Researcher: The binder covers a surface of a DUF4440 domain-containing protein from Actinomycetes, made of a helix and neighbouring strands and loops, with both nonpolar and charged side chains.

The target is: MMRQLADRPEDVPMVFAERFNTGDVEAVAEVYERGAVFVAEPGSPLTGDEAHAANGRFVLLGLPITVRPRHVYTTGDIALLIVDWLIEGTDRDGRPVHIEGTATDVARRGQDGRWRYAIDNPFGVQPGIGGQL

The starting design, a 79-residue minibinder, is: MRKYAGYGPLLVKVGGRYFLILAFNEEKFRRSVRRALRRLSPEEREEFKREVLRELEYFYDPDDEDYKAFRRALLEELE

Predicted structure:
């Protein structure tokens, strides 16, 4: 049975991970607001079908993600989430996979009282293009 | 052949680092390739070429016009 969407902002990463780990891309998509931004890499925000495709690429690896919320800062209907994450296993060619990062995400409470990602920024602590101010 | 979510973006590993190459259209493909190349040594560029081609060949037939366009774009950016 798939977990309901989060009632609290600190639960959004766990709901995401449980759905991610089913391999069901549409179930994962429900954790996102309509129009949510997926930052494929620093400086590269995606929306719509491209965001769906990029996030789906990770889901379709068929490998488990683990998440560890480090910090969650909430004000009203908006929260900033700092979440350590790891995808690990063996790819389709038998090669080891180890992808990790610290996400800087934004979740927002919808009219239904449920919290969803508004911005999913999985590599947000990495330097961007050029690395300059 | 994949036609769903996950189609278009290529995930490649070079020198222990992961790069997402955005094969949504030629402009985004070239931009993401250039971004990756700036972070790669000359020695790593040959590995990068192989890994991108491996991903393209997984998702596209060799006769696919998108494959041909992305392959050509990759080779041009490496020259």
């Amino acid at each position: 049975m798939m977990r309901q969407l989060a009632d609290r902002p600190e639960d959004v990463p766990m709901v995401f991970a449980e759905r991610f780990n089913t391999g069901d891309v549409e179930a994962v998509a429900e954790v996102y607001e309509r129009g949510a931004v997926f930052v494929a890499e620093p400086g590269s925000p995606l929306t719509g079908d491209e965001a769906h495709a990029a996030n789906g690429r990770f889901v379709l690896l068929g490998l488990p993600i683990t998440v560890r919320p480090r910090h969650v800062y909430t004000t009203g209907d908006i929260a900033l989430l700092i979440v350590d994450w790891l995808i690990e296993g063996t790819d389709r060619d038998g090669r080891p996979v180890h992808i990790e990062g610290t996400a800087t995400d934004v979740a927002r409470r919808g009219q239904d009282g449920r919290w969803r990602y508004a911005i999913d920024n999985p590599f947000g602590v990495q330097p961007g293009i050029g690395g300059q101010l | 052949m994949r036609k769903y979510a996950g189609y278009g973006p290529l995930l490649v590993k070079v020198g222990g680092r992961y790069f997402l190459i955005l094969a949504f259209n030629e402009e985004k493909f070239r931009r993401s390739v250039r971004r990756a190349l700036r972070r790669l040594s000359p020695e790593e560029r040959e590995e990068f070429k192989r890994e991108v081609l491996r991903e393209l060949e997984y998702f596209y037939d060799p006769d696919d016009e998108d494959y041909k366009a992305f392959r050509r774009a990759l080779l041009e950016e490496l020259e």

Modeller: The structures are computed, as is each verdict on whether a swap strengthens, weakens or maintains binding; nothing is measured. Each variant is made from the best design so far, the parent, and compared with it. Residues belong to the binder unless I assign them to the target.

Researcher: What does P9A/K13M/Y18V/R39H do?

Modeller: It greatly outperforms the start in silico and becomes the parent. In the strands, Met13 packs against target Val97 and Ile99, where lysine only grazed target Pro96. Val18 gives up tyrosine's hydrogen bond to the backbone of target His98 but adds target Phe58 and Phe123. Ala9 keeps only target Ala53, His39 reaches target Ile129, and the binder shifts. Better nonpolar packing probably helps, though no swap is isolated.

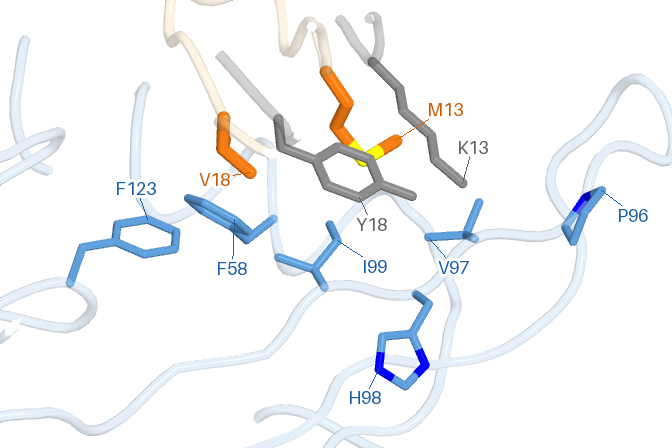
Y18V and K13M near target Phe58, Val97, Ile99 and Phe123, with old side chains gray, new ones orange and target residues blue. These views use one predicted model apiece and draw its polar contacts as dashes; the text goes by what most predictions agree on, which may be fewer bonds.

Researcher: How about A9G/R38M/F59L?

Modeller: The modelled interface deteriorates sharply, so the parent stays. Gly9 lacks the methyl group that met target Ala53, and Leu59 in the second helix loses phenylalanine's contact with target Arg57. Position 38 had little contact to lose. The pose moves, and flexible glycine may also loosen the first strand.

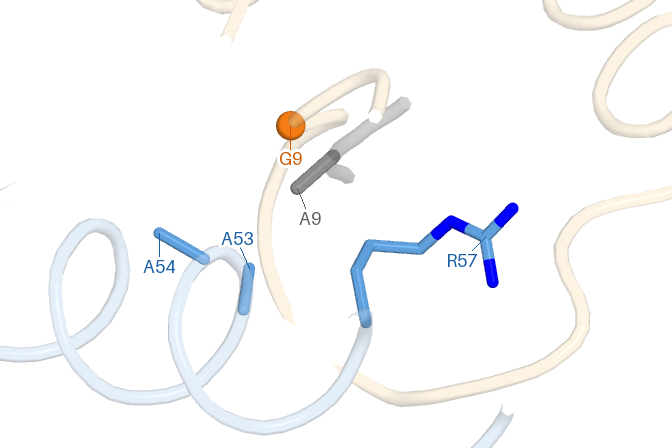
A9G beside target Ala53, Ala54 and Arg57.

Researcher: And L11I/L22P/R54E/E55L?

Modeller: It is far less likely to bind, by the model, and cannot be placed reliably. In the parent, Leu11 lies against target Arg57, Phe58 and Leu61, while Arg54 and Glu55 form salt bridges. The swaps put these at risk, and proline, lacking a backbone NH, could disrupt the second strand.

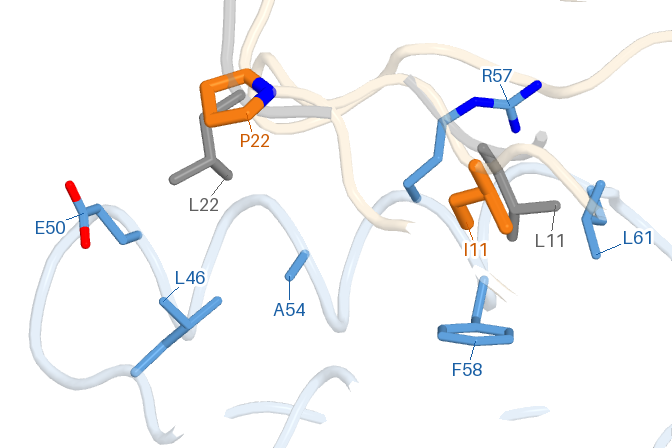
L11I and L22P overlaid on the parent's pose, near target Glu50, Phe58 and Leu61.

Researcher: What happens with R17M/L22R/R35H/R54W?

Modeller: This variant is much inferior by the score, with no trustworthy pose. The parent's Arg35 pairs with target Glu41, and its Arg54 with target Asp93. Tryptophan and mostly neutral histidine would be poor partners for those acids, which may contribute.

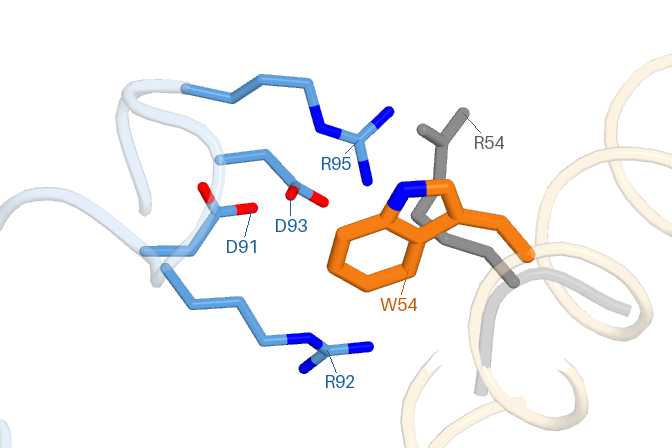
R54W overlaid on the parent's pose, near target Asp91, Arg92, Asp93 and Arg95.

Researcher: What about L11I/R17L/F59Y?

Modeller: It underperforms badly in silico, and its placement is uncertain. Isoleucine branches nearer the backbone than leucine and may fit poorly beside target Phe58 and Leu61. Tyrosine adds a hydroxyl where Phe59 met target Arg57, and Arg17 loses its charge. Any of these could matter.

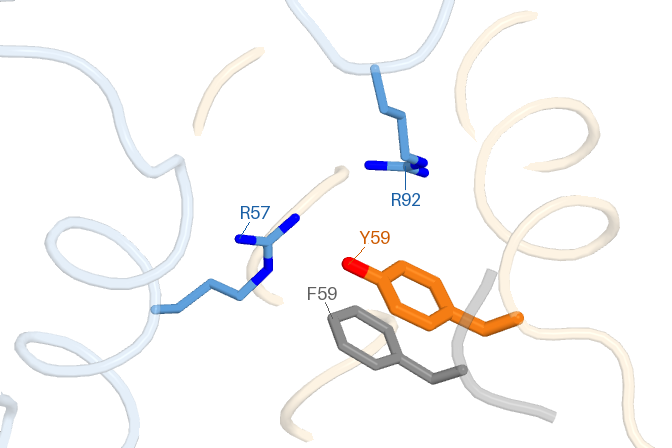
F59Y overlaid on the parent's pose, beside target Arg57 and Arg92.

Researcher: How does Y7L/V18Y/R54E compare?

Modeller: By the score it is inferior. Leu7, in a loop, falls short of target Leu60, and Tyr18 retains only target Ile99. Glu54 gains a salt bridge with target Arg95 but now faces the like charge of target Asp93, so reversing the charge trades one repulsion for another. The lost packing may tip the balance.

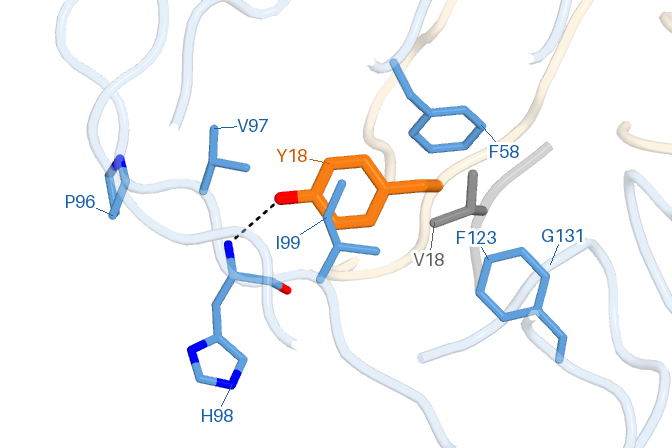
V18Y among target Phe58, Ile99 and Phe123.

Researcher: And the pair R17A/R38T?

Modeller: Binding becomes much less likely, by the model, and no dependable pose emerges. These arginines only brushed target Pro127 and Ile129, so the contacts do not explain the result.

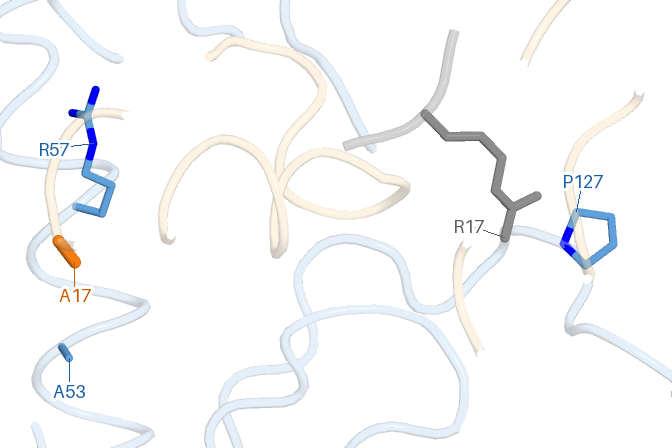
R17A overlaid on the parent's pose, with target Ala53, Arg57 and Pro127.

Researcher: What does Y7M/V18A/E55L give?

Modeller: A large deterioration in the modelled interface. Met7 only skims the target helix, where tyrosine rested on target Ala53 and Leu60, and Ala18 keeps just target Ile99. Uncharged Leu55 loses the salt bridges to target Arg57 and Arg92. The binder shifts, and its new contacts apparently fail to compensate.

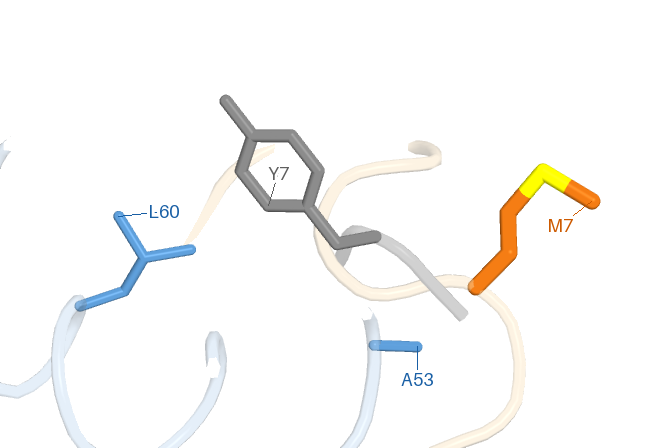
Y7M beside target Ala53 and Leu60.

Researcher: How does L20I/L22Y/H39Y fare?

Modeller: It underperforms the parent in silico. Tyr39 gains hydrogen bonds to the backbone of target Ile129, Gly130 and Gly131, and Tyr22 moves from target Glu50 to target Ala40 and Leu46. But in the shifted pose, Ile20 misses target Ala54, Tyr7 leaves target Leu60, and Val18 leaves target Phe58 and Phe123. New hydrogen bonds may not repay packing lost elsewhere.

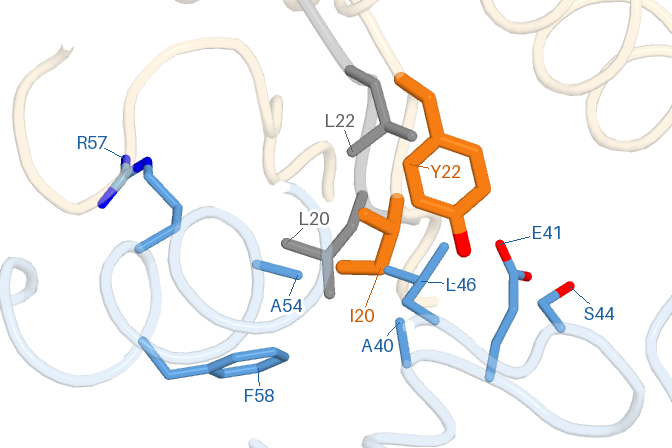
L20I and L22Y near target Ala40, Leu46, Ala54 and Phe58.

Researcher: What about F24H/R35Y/H39W?

Modeller: It is far inferior by the score. In the first helix, Tyr35 still touches target Glu41 but loses arginine's salt bridge to it and the hydrogen bond to target Ser44. Trp39 hardly reaches target Ile129, and His24 keeps only target Glu50. The missing polar bonds are one plausible cause.

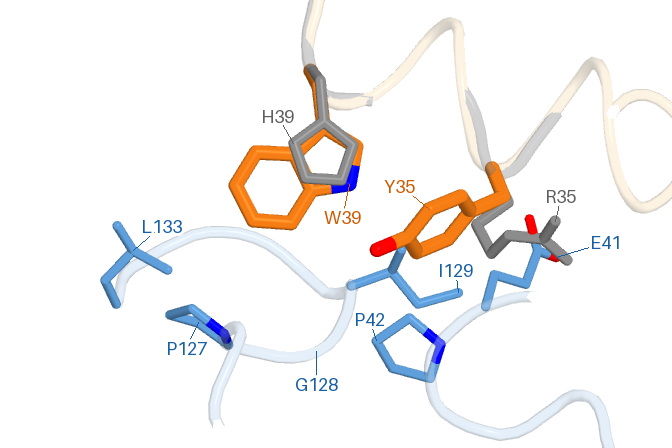
R35Y and H39W near target Glu41, Pro42 and Ile129, with the parent overlaid on the new pose.

Researcher: And G8P/F24V?

Modeller: The modelled interface improves, and this is the new parent. Both swaps are in loops. Pro8 rests on target Ala53, which glycine only grazed, while the smaller Val24 withdraws from it. Tyr7 now hydrogen-bonds to the backbone of target Ala53 and Arg57. Proline may stiffen the loop, or valine may make room for it.

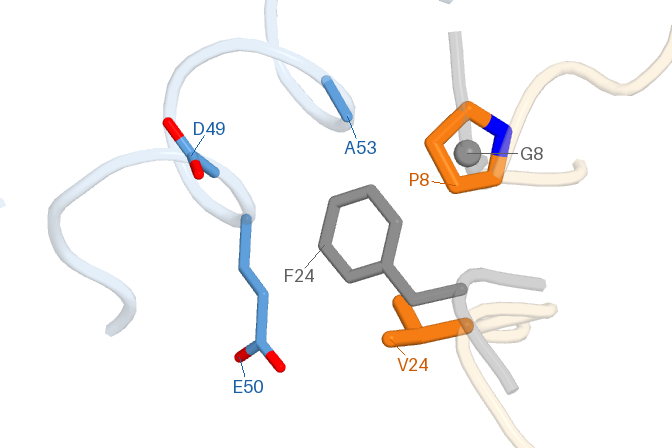
F24V and G8P near target Asp49, Glu50 and Ala53.

Researcher: What comes of V18S/L20I/K28S?

Modeller: It is superior by the score, and all three swaps carry forward. Ile20, in the second strand, keeps leucine's contacts with target Ala40, Ala54 and Phe58 and adds target Arg57. Ser18 gives up valine's packing, and Ser28 loses a salt bridge to target Glu50, so neither interaction seems essential. Isoleucine's fit may help, although it also appeared in an inferior variant with a different pose.

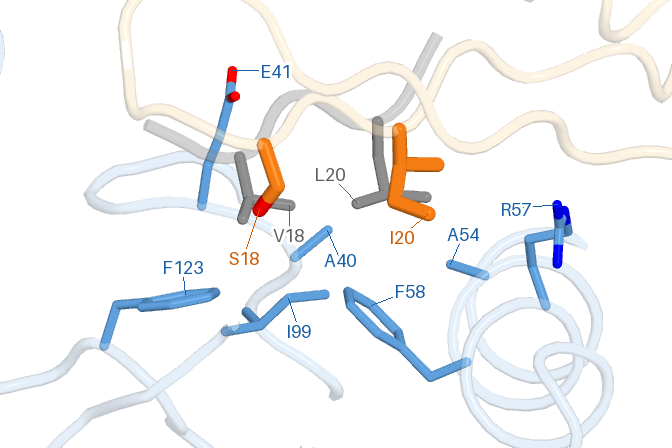
L20I and V18S near target Ala40, Ala54, Arg57, Phe58 and Phe123.

Researcher: How about L11Y/I20N/E55W?

Modeller: The model finds it far less likely to bind and gives no reliable placement. Polar asparagine and bulky tyrosine replace two aliphatic side chains beside target Phe58, probably spoiling the fit. Tryptophan cannot reproduce Glu55's salt bridges either.

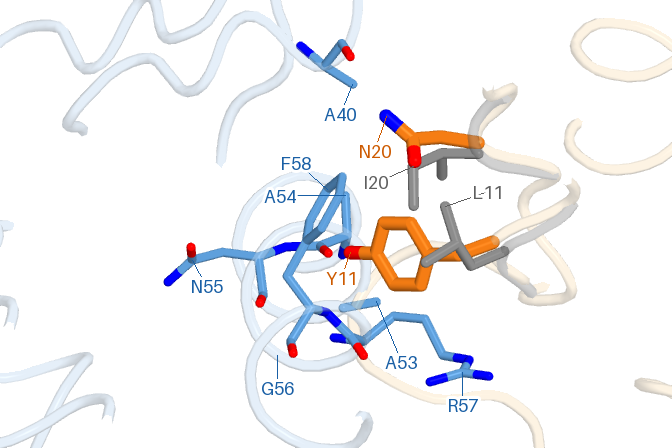
L11Y and I20N overlaid on the parent's pose, near target Ala40, Arg57 and Phe58.

Researcher: And L10Y/I20V/E51Q/E55F?

Modeller: In silico it underperforms by a wide margin, leaving the pose unresolved. It removes the negative charges that paired with target Arg95, Arg57 and Arg92, and valine offers less packing surface than isoleucine. Both could contribute, whereas Leu10 made only glancing contact.

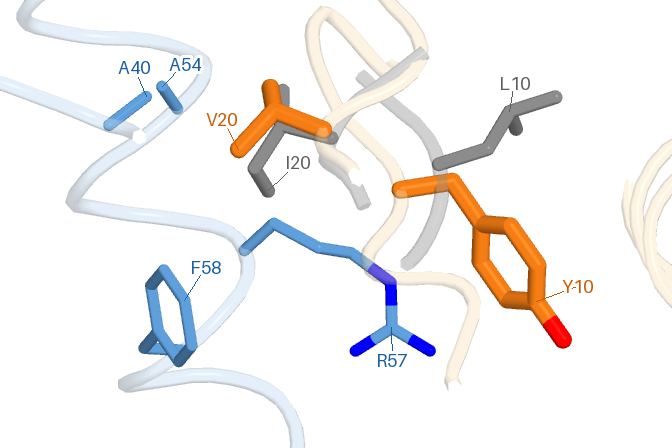
I20V and L10Y overlaid on the parent's pose, near target Ala40, Ala54, Arg57 and Phe58.

Researcher: What does A9M/I20L do?

Modeller: It is much inferior by the score, with no convincing pose. Ala9 sits directly against target Ala53, so a long methionine may crowd the target helix. Leucine worked at position 20 in earlier parents, but its surroundings have changed, so either swap could be responsible.

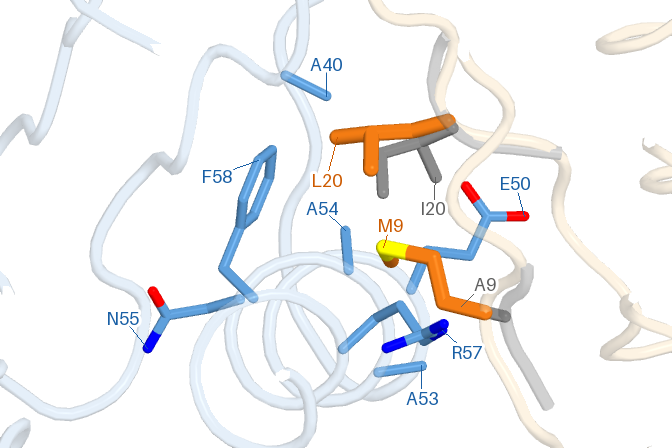
I20L and A9M overlaid on the parent's pose, near target Ala40, Ala53 and Phe58.

Researcher: How does P8F/V24M compare?

Modeller: The modelled interface deteriorates. Met24 adds target Asp49, but Phe8 scarcely meets target Ala53. Tyr7 also loses its hydrogen bond to that residue and its packing there and on target Gly56. This fits the idea that compact neighbours help position the tyrosine.

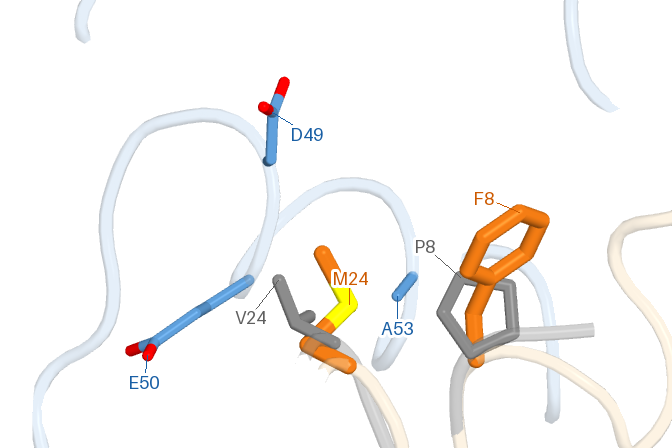
V24M and P8F beside target Asp49, Glu50 and Ala53.

Researcher: What about I20L/S28K/H39R?

Modeller: It heavily underperforms in silico. Lys28 and Arg39 gain salt bridges with target Glu50 and Glu41, respectively. However, Leu20 loses target Arg57 and Phe58, and Tyr7 trades its hydrogen bond with target Ala53 for one with target Glu50. A close fit along the target helix seems to matter more than extra charge pairs.

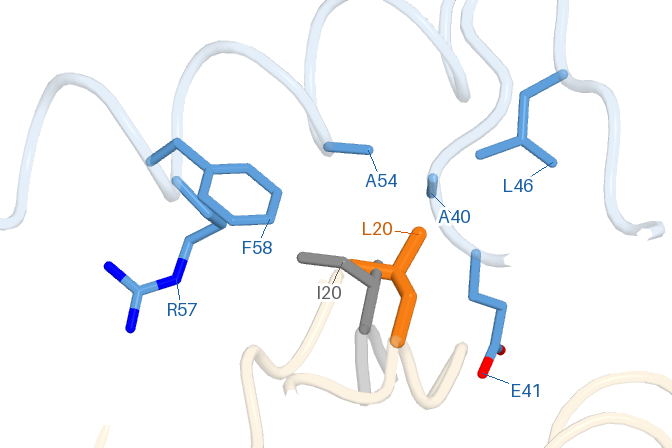
I20L among target Ala40, Ala54, Arg57 and Phe58.

Researcher: And P8Y/L11E/I20W/L22K?

Modeller: By the model, binding is far less likely, and the pose is undetermined. Glu11 would bring a charge to nonpolar target Phe58 and Leu61, and Lys22 another to target Leu46. The large rings at positions 8 and 20 probably crowd snug sites.

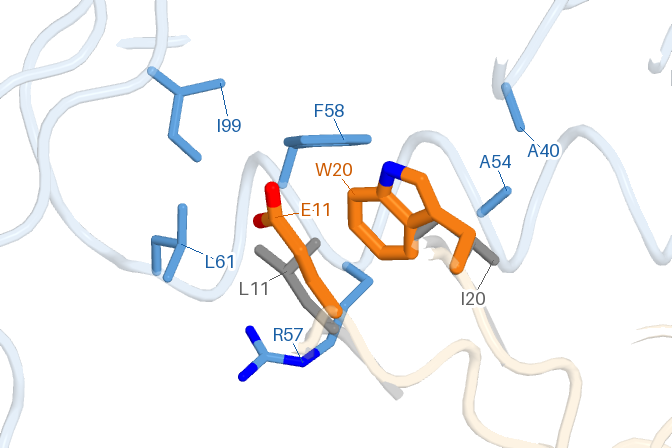
I20W and L11E overlaid on the parent's pose, near target Ala40, Phe58 and Leu61.

Researcher: Which design is best overall?

Modeller: The one produced by V18S/L20I/K28S. It carries G8P/P9A/K13M/Y18S/L20I/F24V/K28S/R39H relative to the start, far outperforms it in silico, and has a confidently predicted interface.

Its sequence is: MRKYAGYPALLVMVGGRSFIILAVNEESFRRSVRRALRHLSPEEREEFKREVLRELEYFYDPDDEDYKAFRRALLEELE

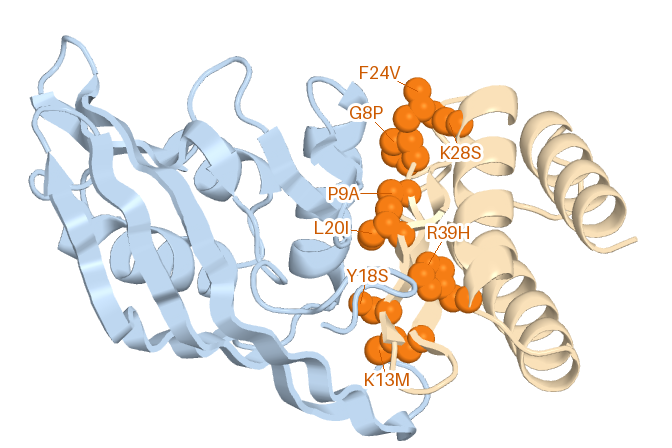
The whole final complex, with the target pale blue, the binder pale orange and side chains that differ from the start as orange spheres.

Researcher: What does this target want from a binder?

Modeller: The predictions favor close packing along the target helix. Leu11 and Ile20 supply medium-sized aliphatic side chains around target Phe58, and compact Pro8 and Ala9 cover target Ala53. Tyr7 both packs there and hydrogen-bonds to the target backbone. Met13 extends the nonpolar contact to target Val97 and Ile99, Leu22 meets target Leu46, and His39 meets target Ile129.

Around this core they favor matched charges: Arg35 for target Glu41, Glu51 for target Arg95, Arg54 for target Asp91 and Asp93, and Glu55 for target Arg57 and Arg92. Positions 18, 24 and 28 can be small.

They disfavor bulk at positions 8 and 9, polar or aromatic residues at 11 and 20, and losing the charge at 35 or 55. Even conservative core swaps deserve caution, as does replacing Arg17 or Arg38, despite their sparse contacts. Because the swaps came in groups, each preference remains an inference.